User: The target is a bacterial anti-sigma factor antagonist.

Target sequence: MNFDVTEERGVILIILNGEMVGGPDATALSEKLHDLITDNKKKIMLDMSEVRWMNSSGLGILIGALNTIRKADGNLKLFGLTDKPRHLLKITQLDKVFDICQTKEEAIDQFV

Starting minibinder: DEEKDKLIDAIQKLFKRFQKRENYITREFEEAADDGDDEEVERAYEEFFEREEPFLKAIRVLVEALRNQ

All structures and outcomes here come from a structural model, so they are plausible predictions that no measurement has confirmed.

The first mutant is Lys4Arg + Glu42Met. Binder Lys4 lies against target Arg70, a like charge, and hydrogen-bonds to the target's Val97 backbone, while Glu42 forms a salt bridge with target Lys84. How does it fare?

Model: It ranks far worse, and the model cannot place it reliably, so the start remains the working design. Methionine cannot form the salt bridge and arginine keeps a positive charge beside target Arg70, but either substitution could be responsible.

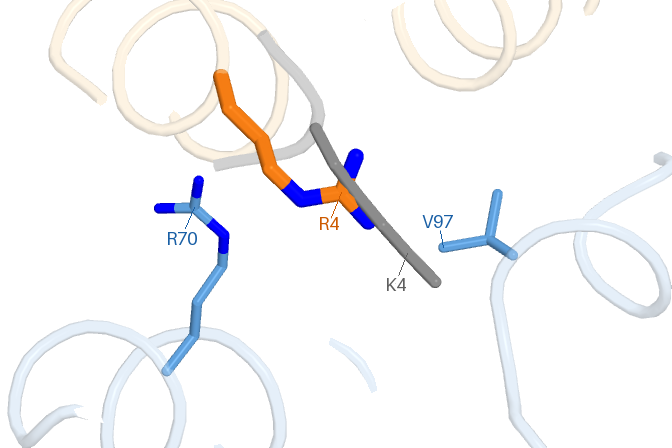
Lys4Arg near target Arg70 and Val97, with the old side chain gray, the new one orange and target residues blue. In every panel, a dashed line is a polar contact in that particular model; some don't hold up in repeat predictions, and the text doesn't count them.

User: What about Phe15Trp + Phe29Leu + Tyr45Glu + Arg67Leu? Phe15 rests on target Ser56, Leu59, Gly60, Ile63 and Leu94, and Phe29 on target Val21 and Trp53. Tyr45 meets the target's Trp53, Lys84 and Met54 backbone, and Arg67 its Lys96.

Model: This underperforms in silico. Trp15 shifts toward target Ser56, Ser57 and Gly60, and Leu67 stays on target Lys96. Glu45 pairs with target Lys84 but lacks the backbone hydrogen bond, and Leu29 loses contact. Removing aromatic rings around target Trp53 may be the cost.

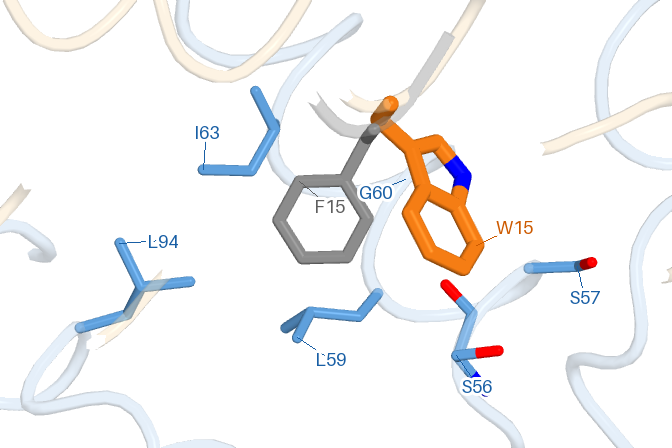
Phe15Trp with target Ser56, Ser57, Leu59, Gly60, Ile63 and Leu94.

User: And Phe15Met + Glu22Ile? Phe15 covers that largely nonpolar patch, and Glu22 has no lasting contact.

Model: The pair is predicted to be tolerated, without gain, and is not kept. Met15 touches only target Leu59 and Leu94, while Ile22 reaches target Ser56, perhaps offsetting the smaller footprint.

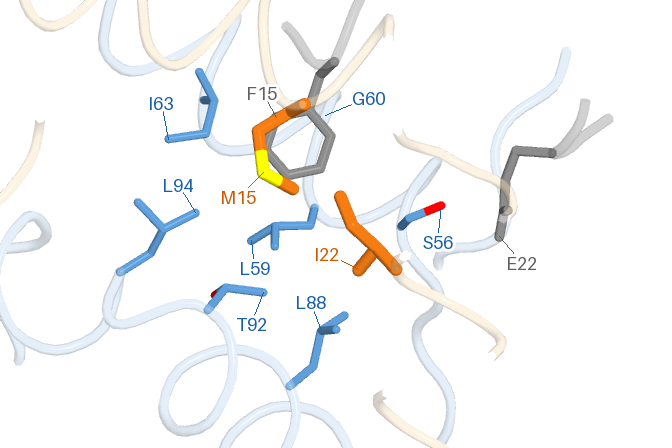
Phe15Met + Glu22Ile near target Ser56, Leu59, Ile63 and Leu94.

User: Glu22Asn + Glu42Arg changes the same free position and reverses the charge paired with target Lys84. What happens?

Model: It ranks about the same, and the working design stands. Asn22 makes no steady contact, and Arg42 lies against target Trp53. The salt bridge seems dispensable here, possibly because arginine suits an aromatic face.

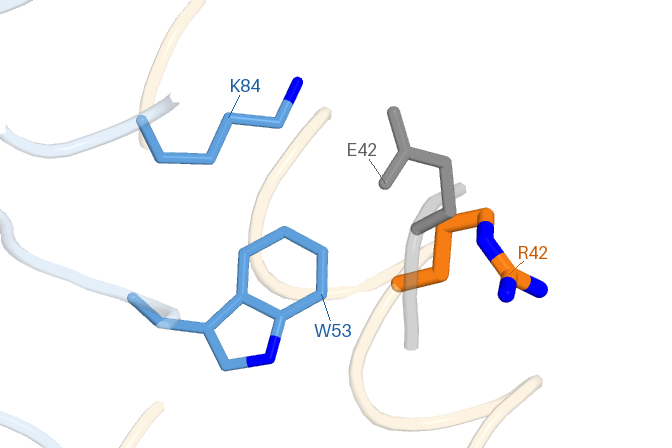
Glu42Arg beside target Trp53 and Lys84.

User: Next is Phe15Leu + Asn23Gln + Val63His + Glu64Gln. Besides Phe15, these replace Asn23, which has no steady partner, Val63, which grazes target Thr92, Gln93 and Leu94, and Glu64, which hydrogen-bonds to target Gln93.

Model: The set is predicted to weaken binding and is dropped. Leu15 keeps its patch except target Leu94, and Gln23 stays free. His63 meets target Gln93, but Gln64 only brushes it, and binder Asp9 loses its hydrogen bond to target Asn67. Several small losses may add up.

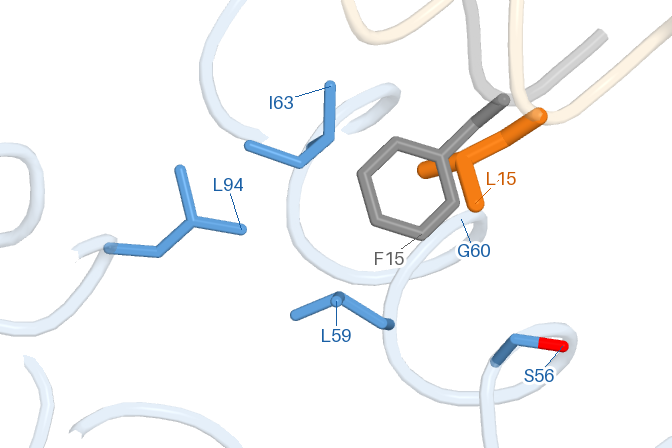
Phe15Leu with target Ser56, Leu59, Gly60, Ile63 and Leu94.

User: How about Gln12Asn + Phe49Met? Gln12 lies along target Ile63 and Gly64 and hydrogen-bonds to target Asn67. Phe49 sits on target His87, Leu88 and Ile91.

Model: This ranks better and becomes the working design. Asn12 still touches target Ile63 and Asn67, without the hydrogen bond, and Met49 moves to target Asn55. The contacts, which mostly shrink, do not explain the gain.

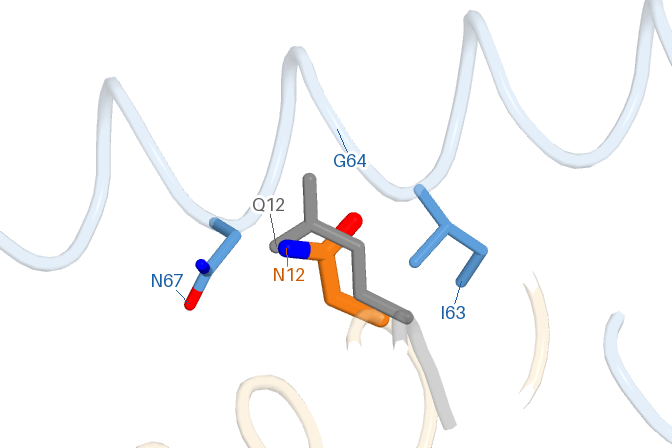
Gln12Asn beside target Ile63, Gly64 and Asn67.

User: On that design, consider Glu30Tyr + Glu42Lys + Glu52Lys + Arg60Lys. Glu30 touches target Val21, and Glu42 target Trp53 and Lys84. Glu52 hydrogen-bonds to the side chain and backbone of target Ser56. Arg60 bonds to the target's Ile91 backbone and lies over its Thr92 and Gln93.

Model: The combination is predicted to be severely damaging, with no dependable binding mode. Target Ser56 sits at the start of a helix, where backbone NH groups favor an acceptor such as glutamate. Lysine cannot fill that role, though the other substitutions may contribute.

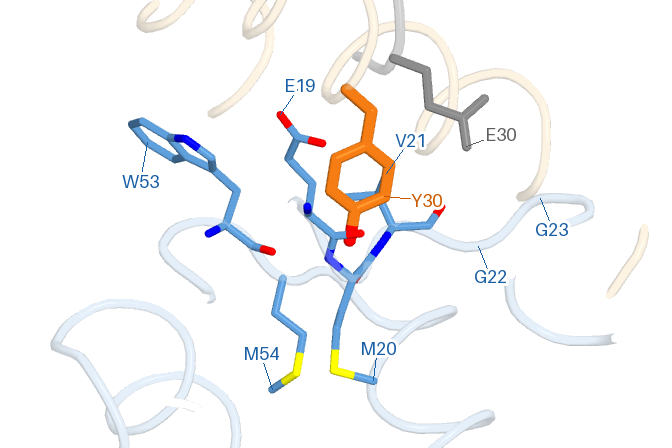
Glu30Tyr near target Val21, Trp53 and Met54, with the mutant overlaid on the earlier pose.

User: What of Asp1Asn + Asp9Glu + Glu52Arg + Glu64Leu? Asp1 skims target Arg70, Asp9 pairs with target Lys71, Glu52 holds target Ser56, and Glu64 touches target Gln93.

Model: It ranks far worse, and its placement is uncertain. A long cation again replaces the acceptor facing target Ser56, which makes position 52 a suspect.

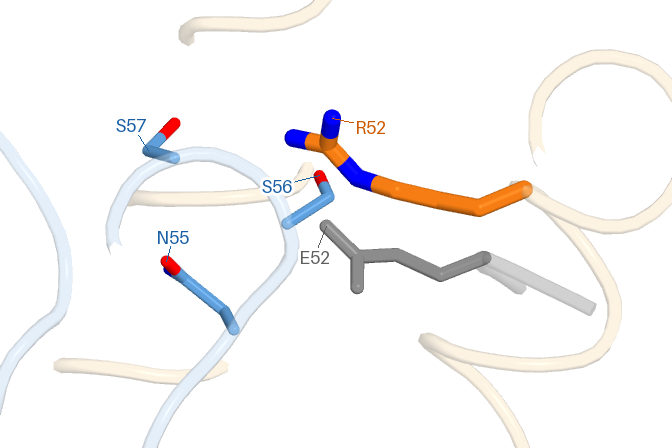
Glu52Arg near target Asn55, Ser56 and Ser57.

User: And Glu42Asp + Glu52Lys? Glu42 contacts target Trp53 and Lys84, and Glu52 target Ser56.

Model: This underperforms badly, with no trustworthy complex. Asp42 keeps its charge, and even arginine was tolerated there, so Lys52 is the likelier cause.

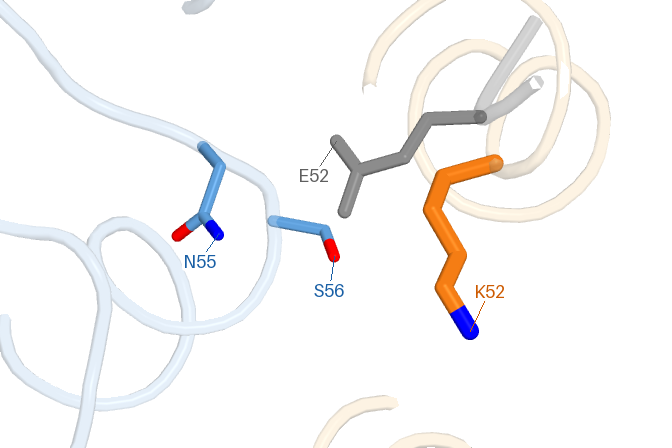
Glu52Lys by target Asn55 and Ser56, with the mutant superimposed on the earlier pose.

User: Asp9Ala + Gln19Met replaces the partner of target Lys71 and a glutamine that just reaches target Ser57. Does that matter?

Model: The ranking hardly moves, and neither is carried forward. Ala9 only brushes target Asn67, while Met19 settles on target Ser56 and Ser57. The lost salt bridge may be worth little, or the new packing may compensate.

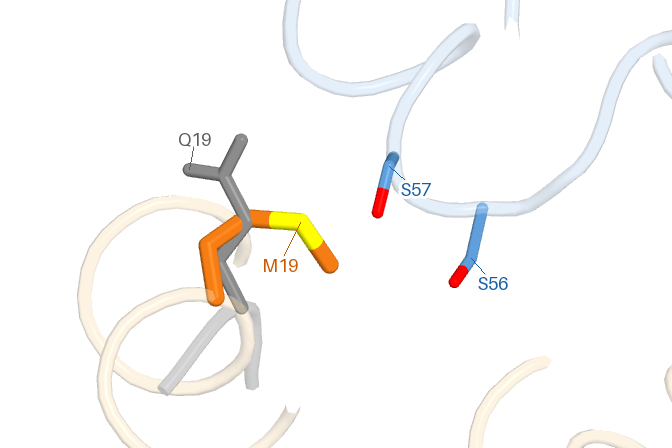
Gln19Met beside target Ser56 and Ser57.

User: What about Asp9Ser + Glu52Asp, at the residues bonded to target Lys71 and Ser56?

Model: These are predicted to be tolerated, leaving the working design unchanged. Ser9 gives up the salt bridge, again suggesting it is optional. Asp52 loses the backbone bond but still hydrogen-bonds to target Ser56, so a shorter acceptor appears sufficient.

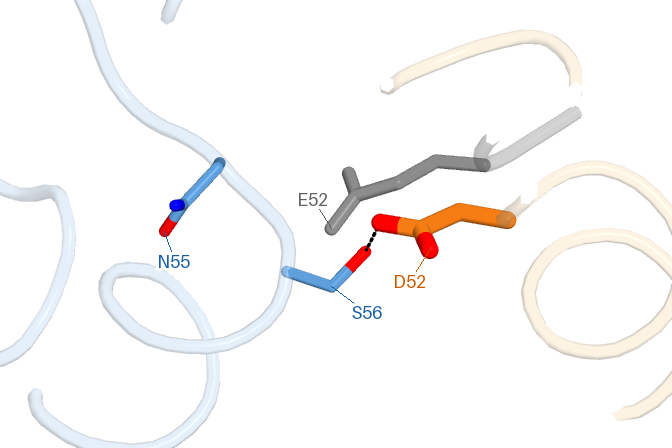
Glu52Asp with target Asn55 and Ser56.

User: Next comes Phe15Trp + Glu52Tyr + Arg60Glu + Glu64Asp. Phe15 now covers target Leu59, Gly60, Ile63 and Leu94. Glu52 holds target Ser56, Arg60 spans target Ile91 to Gln93, and Glu64 touches target Gln93.

Model: It is predicted to weaken binding greatly, and no reliable pose emerges. Tyrosine may crowd target Ser56, and Glu60 cannot donate a hydrogen bond to a backbone carbonyl. The effects cannot be separated.

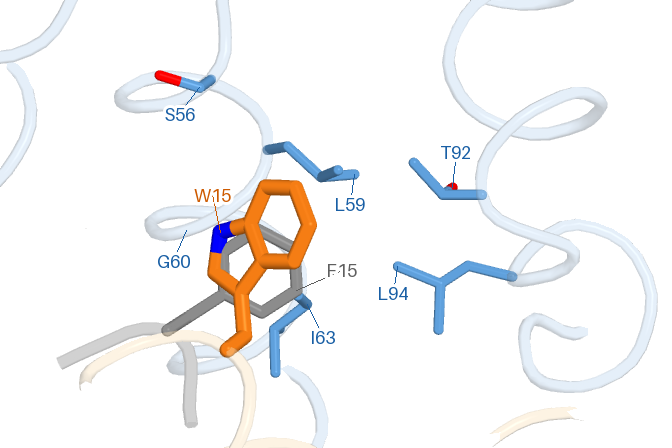
Phe15Trp near target Ser56, Leu59, Gly60, Ile63, Thr92 and Leu94.

User: And Ile8Thr + Phe48Thr + Glu52Leu? Ile8 sits against target Leu66, Asn67 and Arg70, Phe48 against target Asn55, and Glu52 at target Ser56.

Model: This ranks far worse, with no convincing docked structure. Leucine cannot hydrogen-bond to target Ser56, and the threonines offer less nonpolar surface and favor helices less. Any of these could matter.

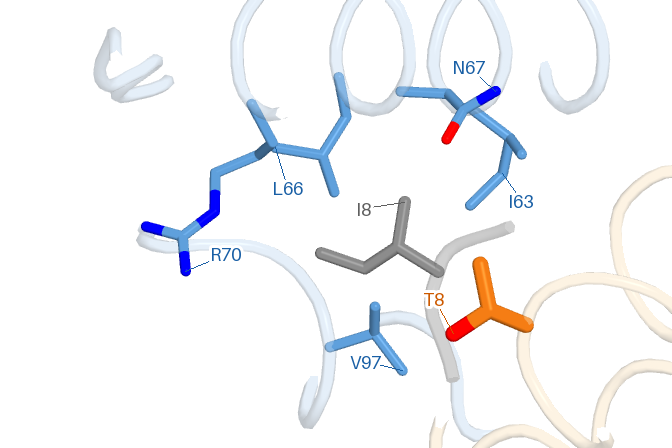
Ile8Thr near target Ile63, Leu66, Asn67, Arg70 and Val97, with the mutant placed on the earlier pose.

User: How does Phe15Trp + Asp34Gly + Glu53Gln do? Phe15 is on its nonpolar patch, while Asp34, in a loop, and Glu53 have no steady target contact.

Model: It outperforms the working design in silico and replaces it. Trp15 lies over target Ser57 and Gly60, and binder Glu22 gains a backbone hydrogen bond with target Ser57. Gly34 and Gln53 stay unengaged. Glycine leaves room for a broad ring, but Trp15 also appeared in poorer mutants, so any benefit probably depends on context. The loop glycine or reduced negative charge could also help.

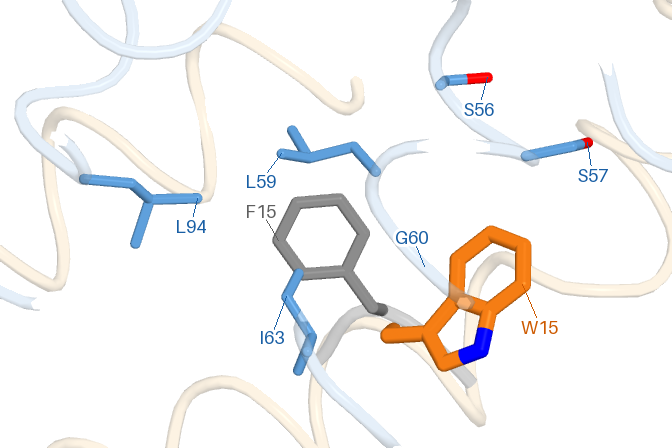
Phe15Trp among target Ser56, Ser57, Leu59, Gly60, Ile63 and Leu94.

User: What about Glu52Ser + Glu64Val? Glu52 now hydrogen-bonds to target Asn55 and Ser56, and Glu64 to target Gln93.

Model: The pair is predicted to be advantageous and is carried forward. Ser52 keeps a hydrogen bond to target Ser56, and Val64 rests on target Gln93. Binder Trp15 gains a bond to the target's Gly60 backbone, while binder Arg60 loses its bond to target Ile91. Position 52 apparently needs a modestly sized hydrogen-bonding group more than a charge, though Val64 may account for the gain.

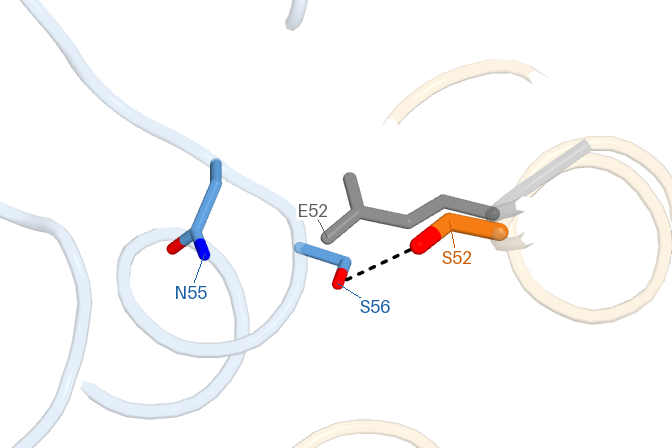
Glu52Ser beside target Asn55 and Ser56.

User: And Phe55Ser + Arg60Asn? Phe55 leans on target Ser56, and Arg60 on target Thr92 and Gln93.

Model: It underperforms by a wide margin and is dropped. Ser55 loses contact, and Asn60 only skims its partners. The binder shifts, and its Lys4 and Ile8 leave target Val97. The larger side chains probably help hold the second helix in position.

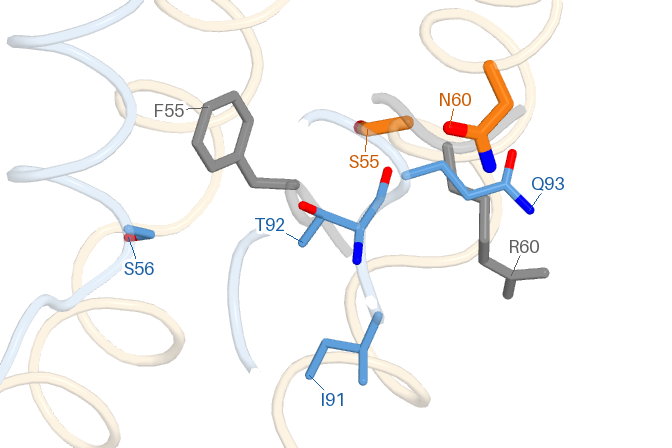
Phe55Ser + Arg60Asn with target Ser56, Ile91, Thr92 and Gln93.

User: What does Ile11Leu + Lys16Gln + Tyr24Arg + Leu66Trp do? Ile11 touches target Ile63 and Leu94, and the others have no lasting target contact.

Model: It ranks better and becomes the working design. Leu11 only grazes those partners, and Gln16 and Arg24 remain free. Trp66 and binder Leu7 now meet target Val97, as binder Ile8 leaves it, and binder Arg67 hydrogen-bonds to target Gln93. Fuller cover of that valine is a plausible reason, though no substitution is isolated.

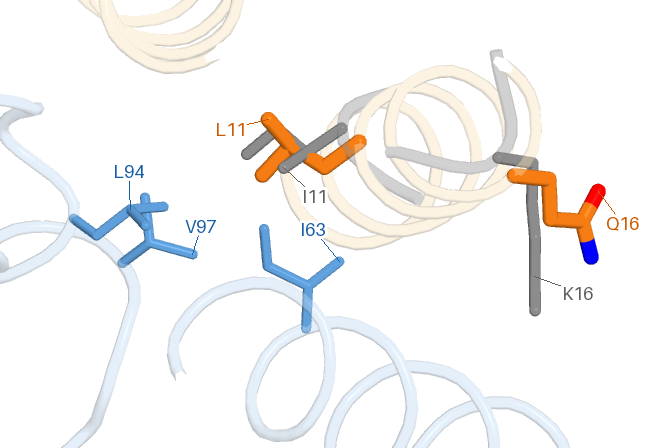
Ile11Leu + Lys16Gln near target Ile63, Leu94 and Val97.

User: Which design is best overall, and what does this target want?

Model: That last mutant, which ranks far better than the start and has a confidently modelled interface. It carries Ile11Leu + Gln12Asn + Phe15Trp + Lys16Gln + Tyr24Arg + Asp34Gly + Phe49Met + Glu52Ser + Glu53Gln + Glu64Val + Leu66Trp.

Final sequence: DEEKDKLIDALNKLWQRFQKRENRITREFEEAAGDGDDEEVERAYEEFMERSQPFLKAIRVLVVAWRNQ

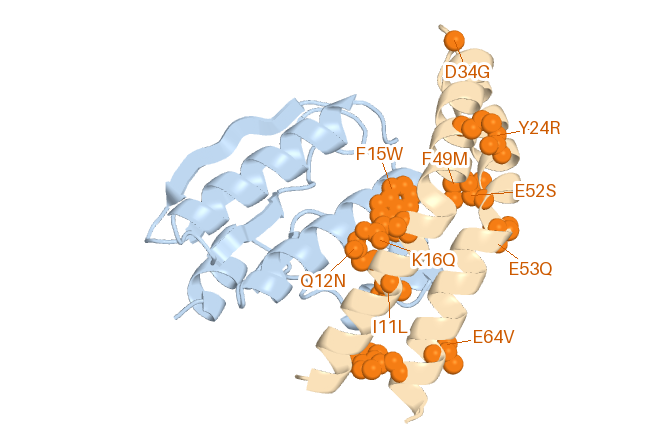
The whole final complex, with the target pale blue, the binder pale orange and side chains that differ from the start as orange spheres.

The predictions favor a hydrogen-bonding partner for target Ser56 at binder position 52: serine, aspartate or glutamate. Every mutant with lysine, arginine, tyrosine or leucine there ranks far worse, though each has other substitutions too.

Around that site, they favor large side chains: binder Trp15 over target Gly60, Tyr45 against target Trp53, and Phe55 beside target Ser56. Nonpolar binder residues cover the target's nonpolar surface, with Ile8 on its Leu66, Met49 and Leu56 on its Leu88, Ile59 on its Leu94, and Leu7, Val63 and Trp66 on its Val97. Binder Arg60, over target Thr92 and Gln93, is best retained, since every mutant replacing it ranks far worse.

The salt bridges from binder Asp9 and Glu42 look negotiable. The main things to avoid are bulk or positive charge at position 52, shrinking positions 55 and 60 together, and probably stripping the aromatic rings from around target Trp53.